Researcher: The target is an acyltransferase from Aeromonas: MNKIRLWLRNKIYCQPGNEINISGRVRVRRCKISLKGHGCSLTLHPDVNLRGVNIEIDGINCHINIGANTVVGENTYLSCRERDISLTIGDYCMFSRNVKVMTSDGHDIIRSGERMNYAKNITIGNKVWLADGVVVLKGGDIGDGCVIGINSVVTNKVQGNTVAVGCPAREVSKNVSWRKELTY

The starting minibinder is: LSEEDLERLFTMFEAQGMTEEEFVEALVREGLVEPTPEAREKVLERLERFLENPERYRERFERSR

Predicted complex (target, then binder):
Amino acid sequence: MNKIRLWLRNKIYCQPGNEINISGRVRVRRCKISLKGHGCSLTLHPDVNLRGVNIEIDGINCHINIGANTVVGENTYLSCRERDISLTIGDYCMFSRNVKVMTSDGHDIIRSGERMNYAKNITIGNKVWLADGVVVLKGGDIGDGCVIGINSVVTNKVQGNTVAVGCPAREVSKNVSWRKELTY
Amino acid sequence: LSEEDLERLFTMFEAQGMTEEEFVEALVREGLVEPTPEAREKVLERLERFLENPERYRERFERSR
Repeated sequence: MNKIRLWLRNKIYCQPGNEINISGRVRVRRCKISLKGHGCSLTLHPDVNLRGVNIEIDGINCHINIGANTVVGENTYLSCRERDISLTIGDYCMFSRNVKVMTSDGHDIIRSGERMNYAKNITIGNKVWLADGVVVLKGGDIGDGCVIGINSVVTNKVQGNTVAVGCPAREVSKNVSWRKELTY
Repeated sequence: LSEEDLERLFTMFEAQGMTEEEFVEALVREGLVEPTPEAREKVLERLERFLENPERYRERFERSR
């Protein structure tokens, strides 16, 4: 997909000094994409499939990377904000609908005169399935092959090849895999 | 091309740091603008008009879904 078609199929605001990088063929439509600030980027790898996704990057040196063959469903929100922050999504992921992934709380929390809630990176590995309504907050770190159950909230590390559920999400099964084909 | 389609493309011009000539020729290459002097001039006039008040588009974008 070239950038002309990207801009035609989506609502895009990219402030000068920021980049949208497409590597190979992608399927991106009905998205709202906003890059504000300086030195920020959105990078889409081959065969990425985004439909009805809201992407916000706002800060200094903030980056979202979406790995090859990853599919993201309707009404999902990806946000990477503040300074020197990355939101990284690996290859072959499946994000269902209404997922939220946010590196920043959006407002300051002050304790003893000091802000305590700075943005943190989010890393989502390869072959990760986020079910409907999953939330991944700053510092979320999901290993390869994980399944995060419906409406769960990830705040820290989830070991690879596990099923995690809850708020905050906790492992409930390990040594698992999943596949994208629909069940009968 | 609808007016909305052209506005989206004009925001690409701003984002990409293109010259007006590079932008118009990219649209011609994609078959979105006829390769005639008249069609090129018309697109450039609309682009320059858009650039006079780009904040109006930004405000509409922020309110959109």

Modeller: Every structure and binding outcome here comes from computation, with nothing measured.

Researcher: What does Arg58→Tyr/Arg65→Tyr do to the binder? Arg58 lies against target Tyr13, near the like-charged Lys36, and Arg65 makes a backbone hydrogen bond to target Lys11.

Modeller: Predicted binding is reduced. Tyr58 still meets Tyr13, and Tyr65 reaches target Tyr77 and Met102. However, binder Glu62 loses its salt bridge to Lys36, and binder Phe61 its backbone hydrogen bond to target Lys32. The new contacts may pull the binder's end out of position.

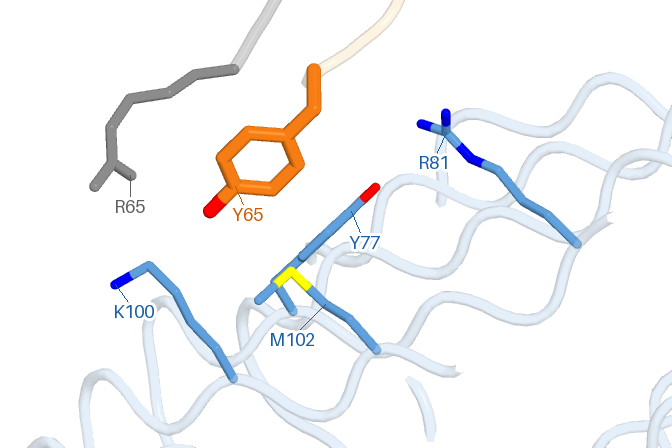
Arg65→Tyr near target Tyr77 and Met102, with the old binder laid onto the new pose, the old side chain gray, the new one orange and target residues blue. Dashes in these pictures mark polar contacts in a single prediction; a bond that most other predictions lack is treated as absent in the text.

Researcher: And Arg8→Ala, in the first helix? Arg8 touches target Leu8 and hydrogen-bonds to its backbone.

Modeller: Predicted binding is essentially unchanged, so the starting design remains the current lead. Ala8 only grazes target Trp7, suggesting that the arginine's contacts are dispensable here.

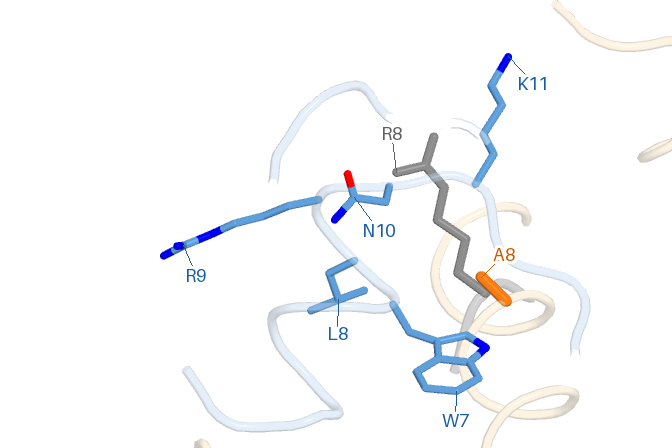
Arg8→Ala beside target Trp7 and Leu8.

Researcher: What about Asp5→Glu? Asp5 also rests against target Leu8.

Modeller: Predicted affinity stays about level, and Asp5 is retained. Glu5 makes the same contact with the same charge, so the extra length probably adds little.

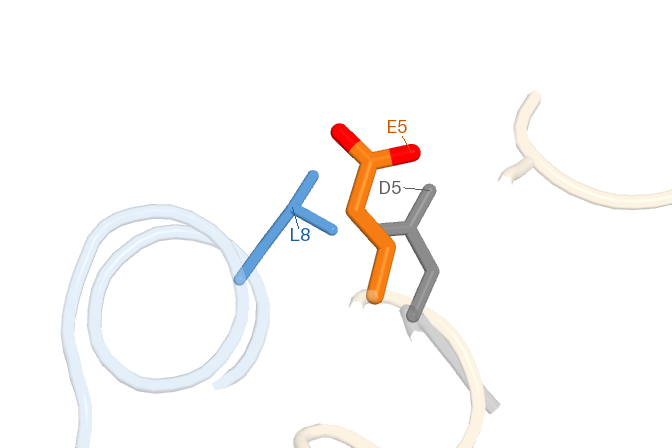
Asp5→Glu beside target Leu8.

Researcher: How does Asp5→Leu/Leu27→Arg fare? The original residues touch target Leu8 and Ile4, respectively.

Modeller: Predicted binding is far weaker, with no reliable placement on the target. Putting a charge against hydrophobic Ile4 is a plausible cause, though neither substitution is isolated.

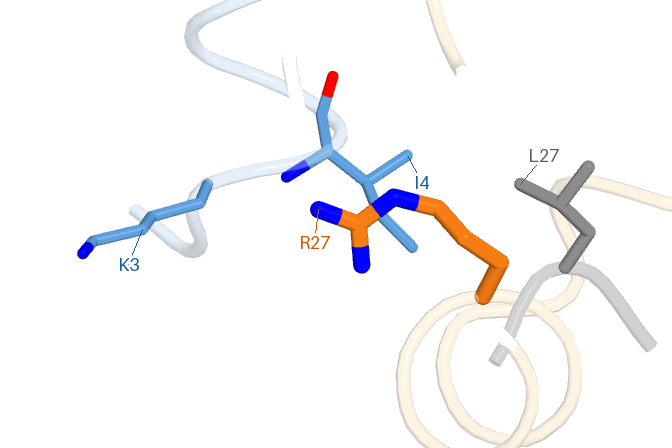
Leu27→Arg laid onto the earlier design's pose, near target Lys3 and Ile4.

Researcher: And Leu9→Phe? Leu9 sits against target Ile4 and Leu8.

Modeller: Predicted affinity decreases sharply, and the binding arrangement becomes uncertain. Phenylalanine is still hydrophobic, so its bulk or shape is the likelier problem.

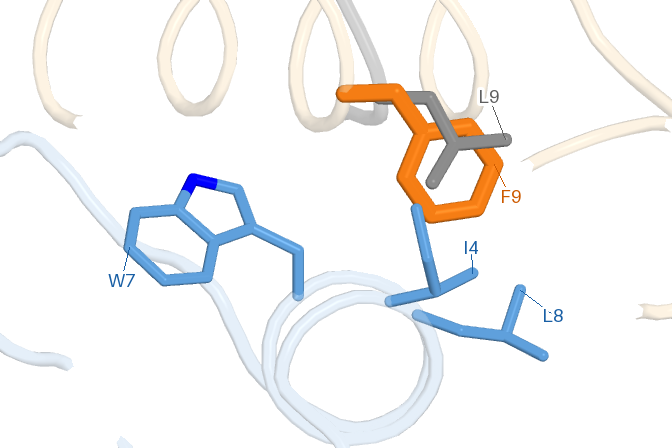
Leu9→Phe near target Ile4, Trp7 and Leu8.

Researcher: What does Arg8→Trp do, replacing the arginine that bonds to target Leu8's backbone?

Modeller: The modelled interaction gets much weaker, and no dependable complex emerges. Since alanine is tolerated, the large ring probably does more harm than losing arginine does.

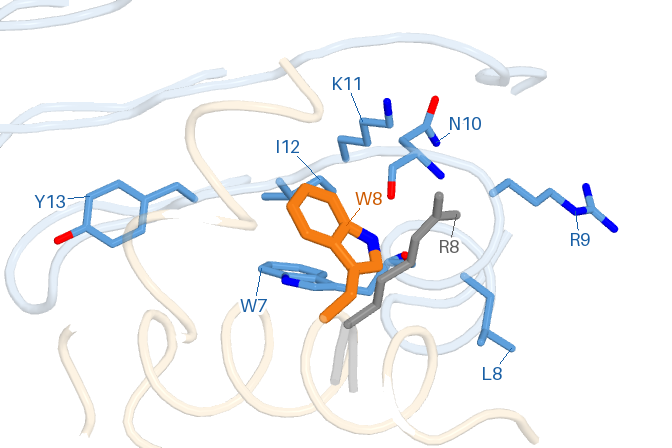
Arg8→Trp laid onto the earlier design's pose, alongside target Trp7 through Tyr13.

Researcher: How about Glu34→Pro? This loop residue has no consistent contact with the target.

Modeller: Predicted binding is improved, and this variant becomes the current lead. Pro34 makes no lasting contact either, so contacts don't explain the gain. Proline restricts the backbone and may steady the loop.

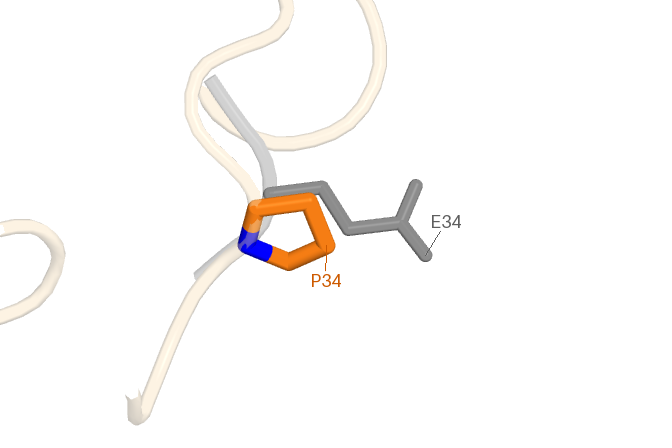
Glu34→Pro, with no target residue close enough to draw.

Researcher: What happens on adding Thr11→Asn/Ala26→Glu? Thr11 hydrogen-bonds to target Trp7, while Ala26 just brushes target Ile4.

Modeller: Predicted affinity increases, and both substitutions join the current lead. Asn11 keeps the Trp7 bond, touches target Tyr13 and hydrogen-bonds to the backbone of target Cys14, while Glu26 stays peripheral. Binder Arg8, Glu14 and Tyr57 gain contacts with target Trp7, Pro16 and Tyr13, respectively. Asparagine's amide can both donate and accept hydrogen bonds, which may suit this spot, but the gain belongs to the pair.

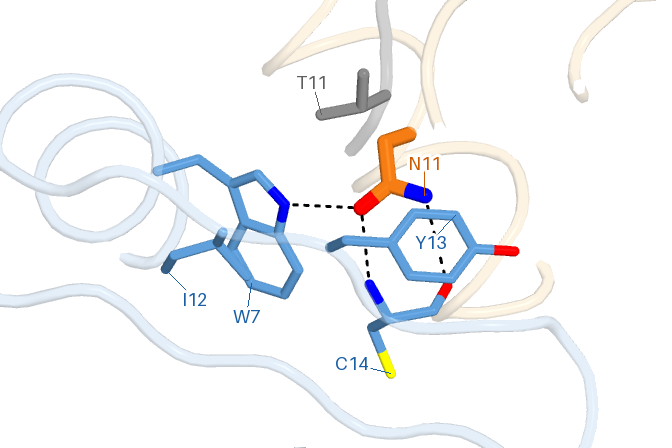
Thr11→Asn near target Trp7, Tyr13 and Cys14.

Researcher: And Glu62→Met, in the fourth helix? Glu62 forms the salt bridge with target Lys36.

Modeller: This variant is predicted to bind far more weakly. Met62 touches Lys36 but cannot pair with its charge, and binder Arg8 and Ser64 lose backbone hydrogen bonds to target Trp7 and Lys32. The salt bridge likely helps position this helix.

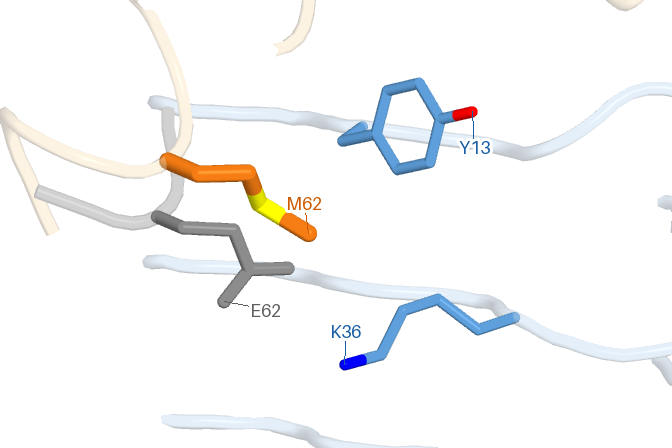
Glu62→Met near target Tyr13 and Lys36.

Researcher: What about Met12→Phe/Arg58→Leu? Met12 nestles among target Lys3, Ile4 and Trp7, and Arg58 meets target Tyr13 near Lys36.

Modeller: Predicted binding is greatly reduced, leaving no trustworthy view of the contacts. A rigid ring may not fit where methionine does, or leucine may cover Tyr13 poorly; the effects can't be separated.

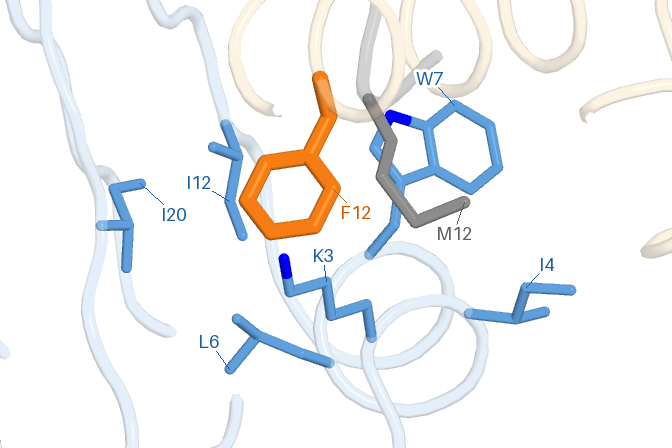
Met12→Phe near target Lys3, Ile4 and Trp7.

Researcher: And Arg58→Gly alone? That removes the side chain lying on target Tyr13, along with its positive charge near Lys36.

Modeller: Predicted affinity decreases steeply, and the binder has no well-defined position. Any relief from repulsion seems outweighed by losing the Tyr13 contact, or by glycine loosening the helix.

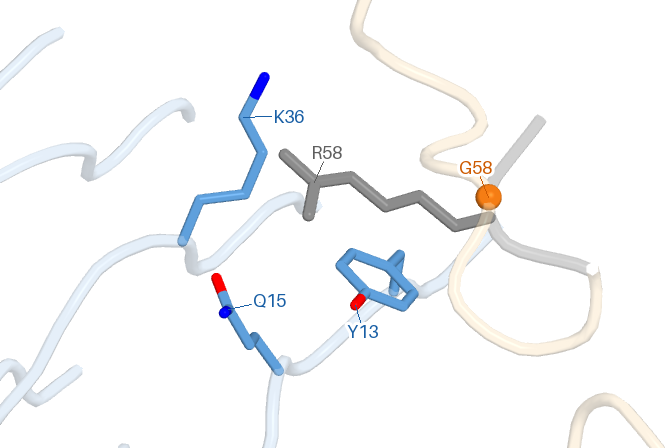
Arg58→Gly laid onto the earlier design's pose, near target Tyr13 and Lys36.

Researcher: What does Phe13→Arg do? Binder Phe13, in the first helix, has no regular partner on the target.

Modeller: The modelled interaction gets stronger, so Arg13 enters the current lead. It has no regular partner either. Binder Phe61 gains contact with target Ile33, while binder Glu14 eases away from target Pro16. The benefit is presumably indirect, and these shifts don't clearly explain it.

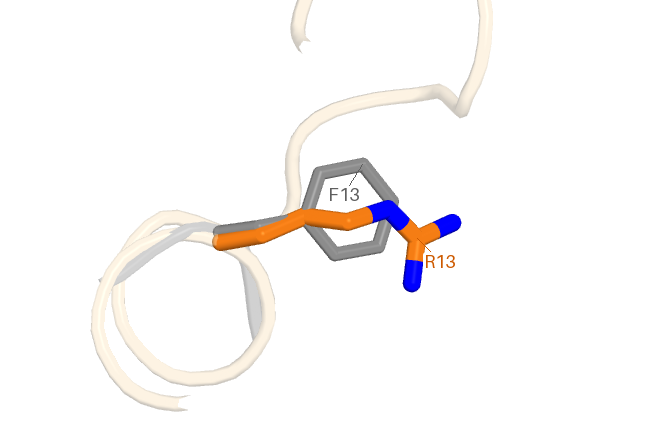
Phe13→Arg, with no target residue within drawing range.

Researcher: How does Arg8→Ile/Glu14→Gly compare? Arg8 now touches target Trp7 and bonds to Leu8's backbone, while Glu14 only skims target Pro16.

Modeller: Predicted binding is much weaker. Ile8 touches Trp7 and Leu8 without the hydrogen bond, and Gly14 has no stable contact. Binder Asn11 loses target Tyr13, and binder Glu30 loses its salt bridge to target Arg5. Glycine and branched isoleucine both favor helices less than the residues they replace, so the first helix may be unsettled.

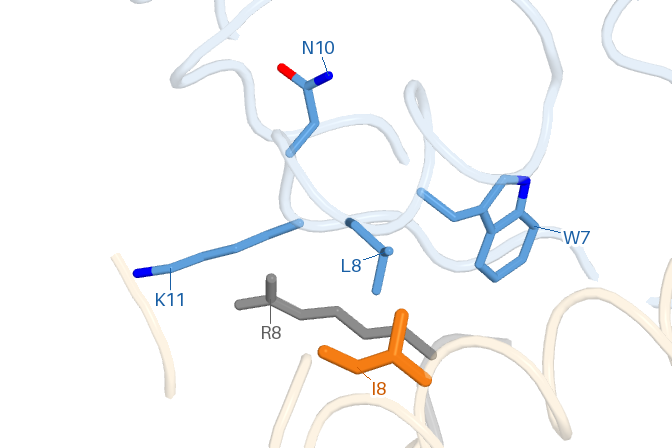
Arg8→Ile beside target Trp7 and Leu8.

Researcher: And Met12→Lys, at the position among target Lys3, Ile4 and Trp7?

Modeller: There is a large decrease in predicted affinity, with no convincing bound arrangement. Lysine probably brings a charge into a largely nonpolar patch, next to the already positive Lys3.

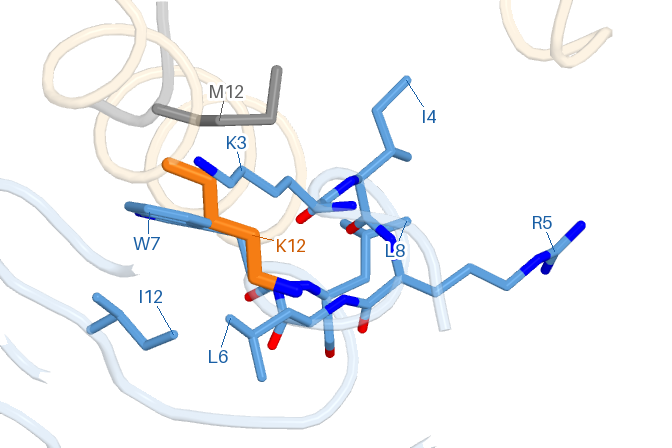
Met12→Lys laid onto the earlier design's pose, near target Lys3, Ile4 and Trp7.

Researcher: What about Leu9→Met/Tyr57→Ile? Leu9 contacts target Ile4 and Leu8; Tyr57 leans on target Tyr13 and hydrogen-bonds to Ile12's backbone.

Modeller: The modelled interaction gets far weaker. Met9 keeps its neighbors and adds target Trp7, while Ile57 touches Tyr13 but loses the Ile12 bond. Binder Arg8 and Phe61 also lose their hydrogen bonds to target Leu8 and Lys32. Extra nonpolar contact apparently cannot replace these bonds, though either substitution could be responsible.

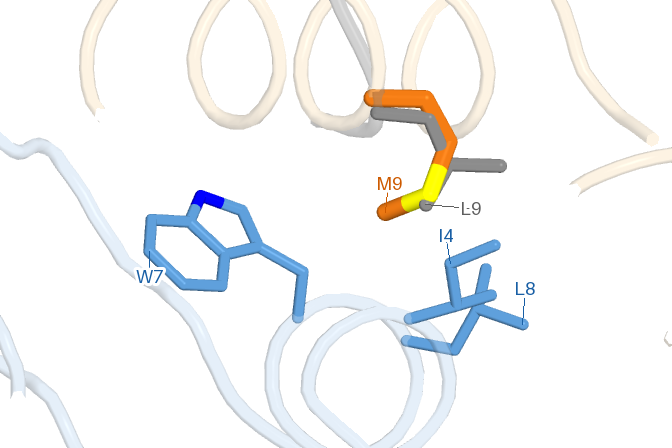
Leu9→Met near target Ile4, Trp7 and Leu8.

Researcher: And Arg8→Ser/Glu62→Phe? Arg8 engages target Trp7 and Leu8, and Glu62 pairs with target Lys36.

Modeller: This variant is predicted to bind more weakly. Ser8 bonds to Trp7's backbone, and Phe62 spreads over target Tyr13, Ser34 and Lys36. The salt bridge disappears, as do the backbone bonds from binder Phe61 and Ser64 to target Lys32. As with Met62, the missing charge likely matters, although Ser8 may contribute.

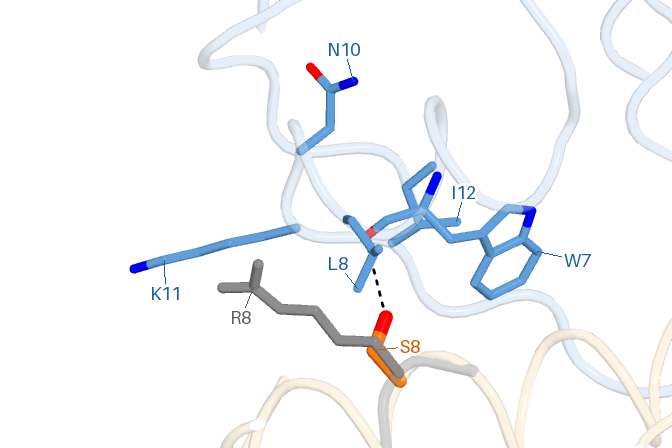
Arg8→Ser near target Trp7, Leu8 and Lys11.

Researcher: What does Met12→Leu do, where methionine meets target Lys3, Ile4 and Trp7?

Modeller: Predicted binding is about the same, so the current lead keeps Met12. Leu12 touches the same residues, and binder Leu32 gains contact with target Leu8. A nonpolar side chain of similar size seems sufficient.

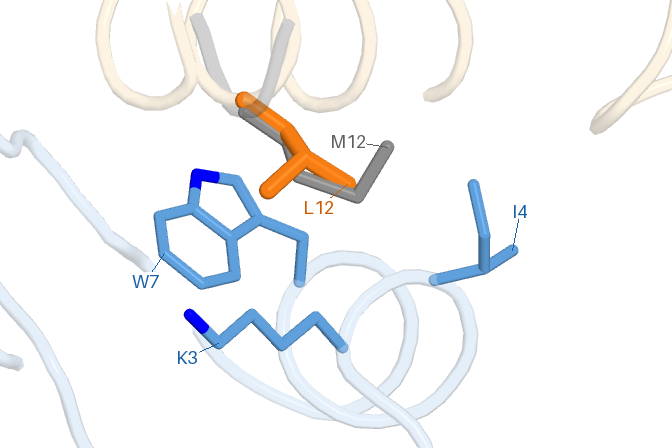
Met12→Leu near target Lys3, Ile4 and Trp7.

Researcher: Which design is best overall?

Modeller: The one carrying Thr11→Asn/Phe13→Arg/Ala26→Glu/Glu34→Pro, which is predicted to bind far more tightly than the start: LSEEDLERLFNMREAQGMTEEEFVEELVREGLVPPTPEAREKVLERLERFLENPERYRERFERSR

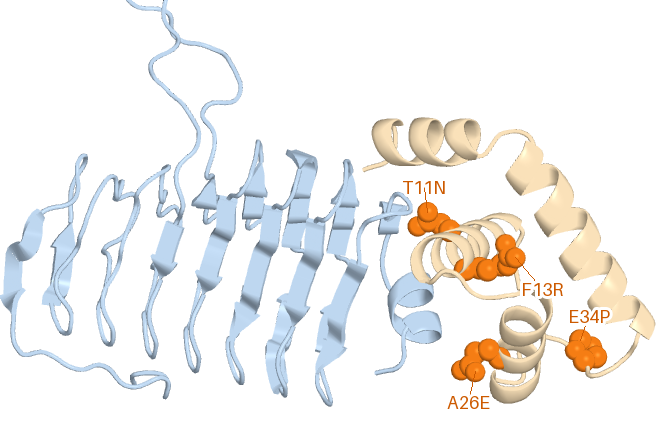
The final complex, with the target pale blue, the binder pale orange and side chains that differ from the start as orange spheres.

Researcher: What does this target want from a binder?

Modeller: The predictions favor medium-sized nonpolar side chains against target Ile4, Trp7 and Leu8: leucine at binder position 9, and methionine or leucine at 12. Around that patch, the best design has Asn11, introduced together with Glu26, bonding to target Trp7 and Cys14, and Glu30 pairing with target Arg5.

Along the target's strands, they favor binder Tyr57 and Arg58 against target Tyr13, and a negative charge at binder position 62 facing target Lys36. Binder Phe61 spans these strands, though no substitution tests it. Pro34 and Arg13 in the binder improve predicted binding without steady target contact.

The predictions argue against large rings at binder positions 8 and 9, positive charge at 12, glycine at 58, and trading the salt bridge or hydrogen bonds for more nonpolar contact.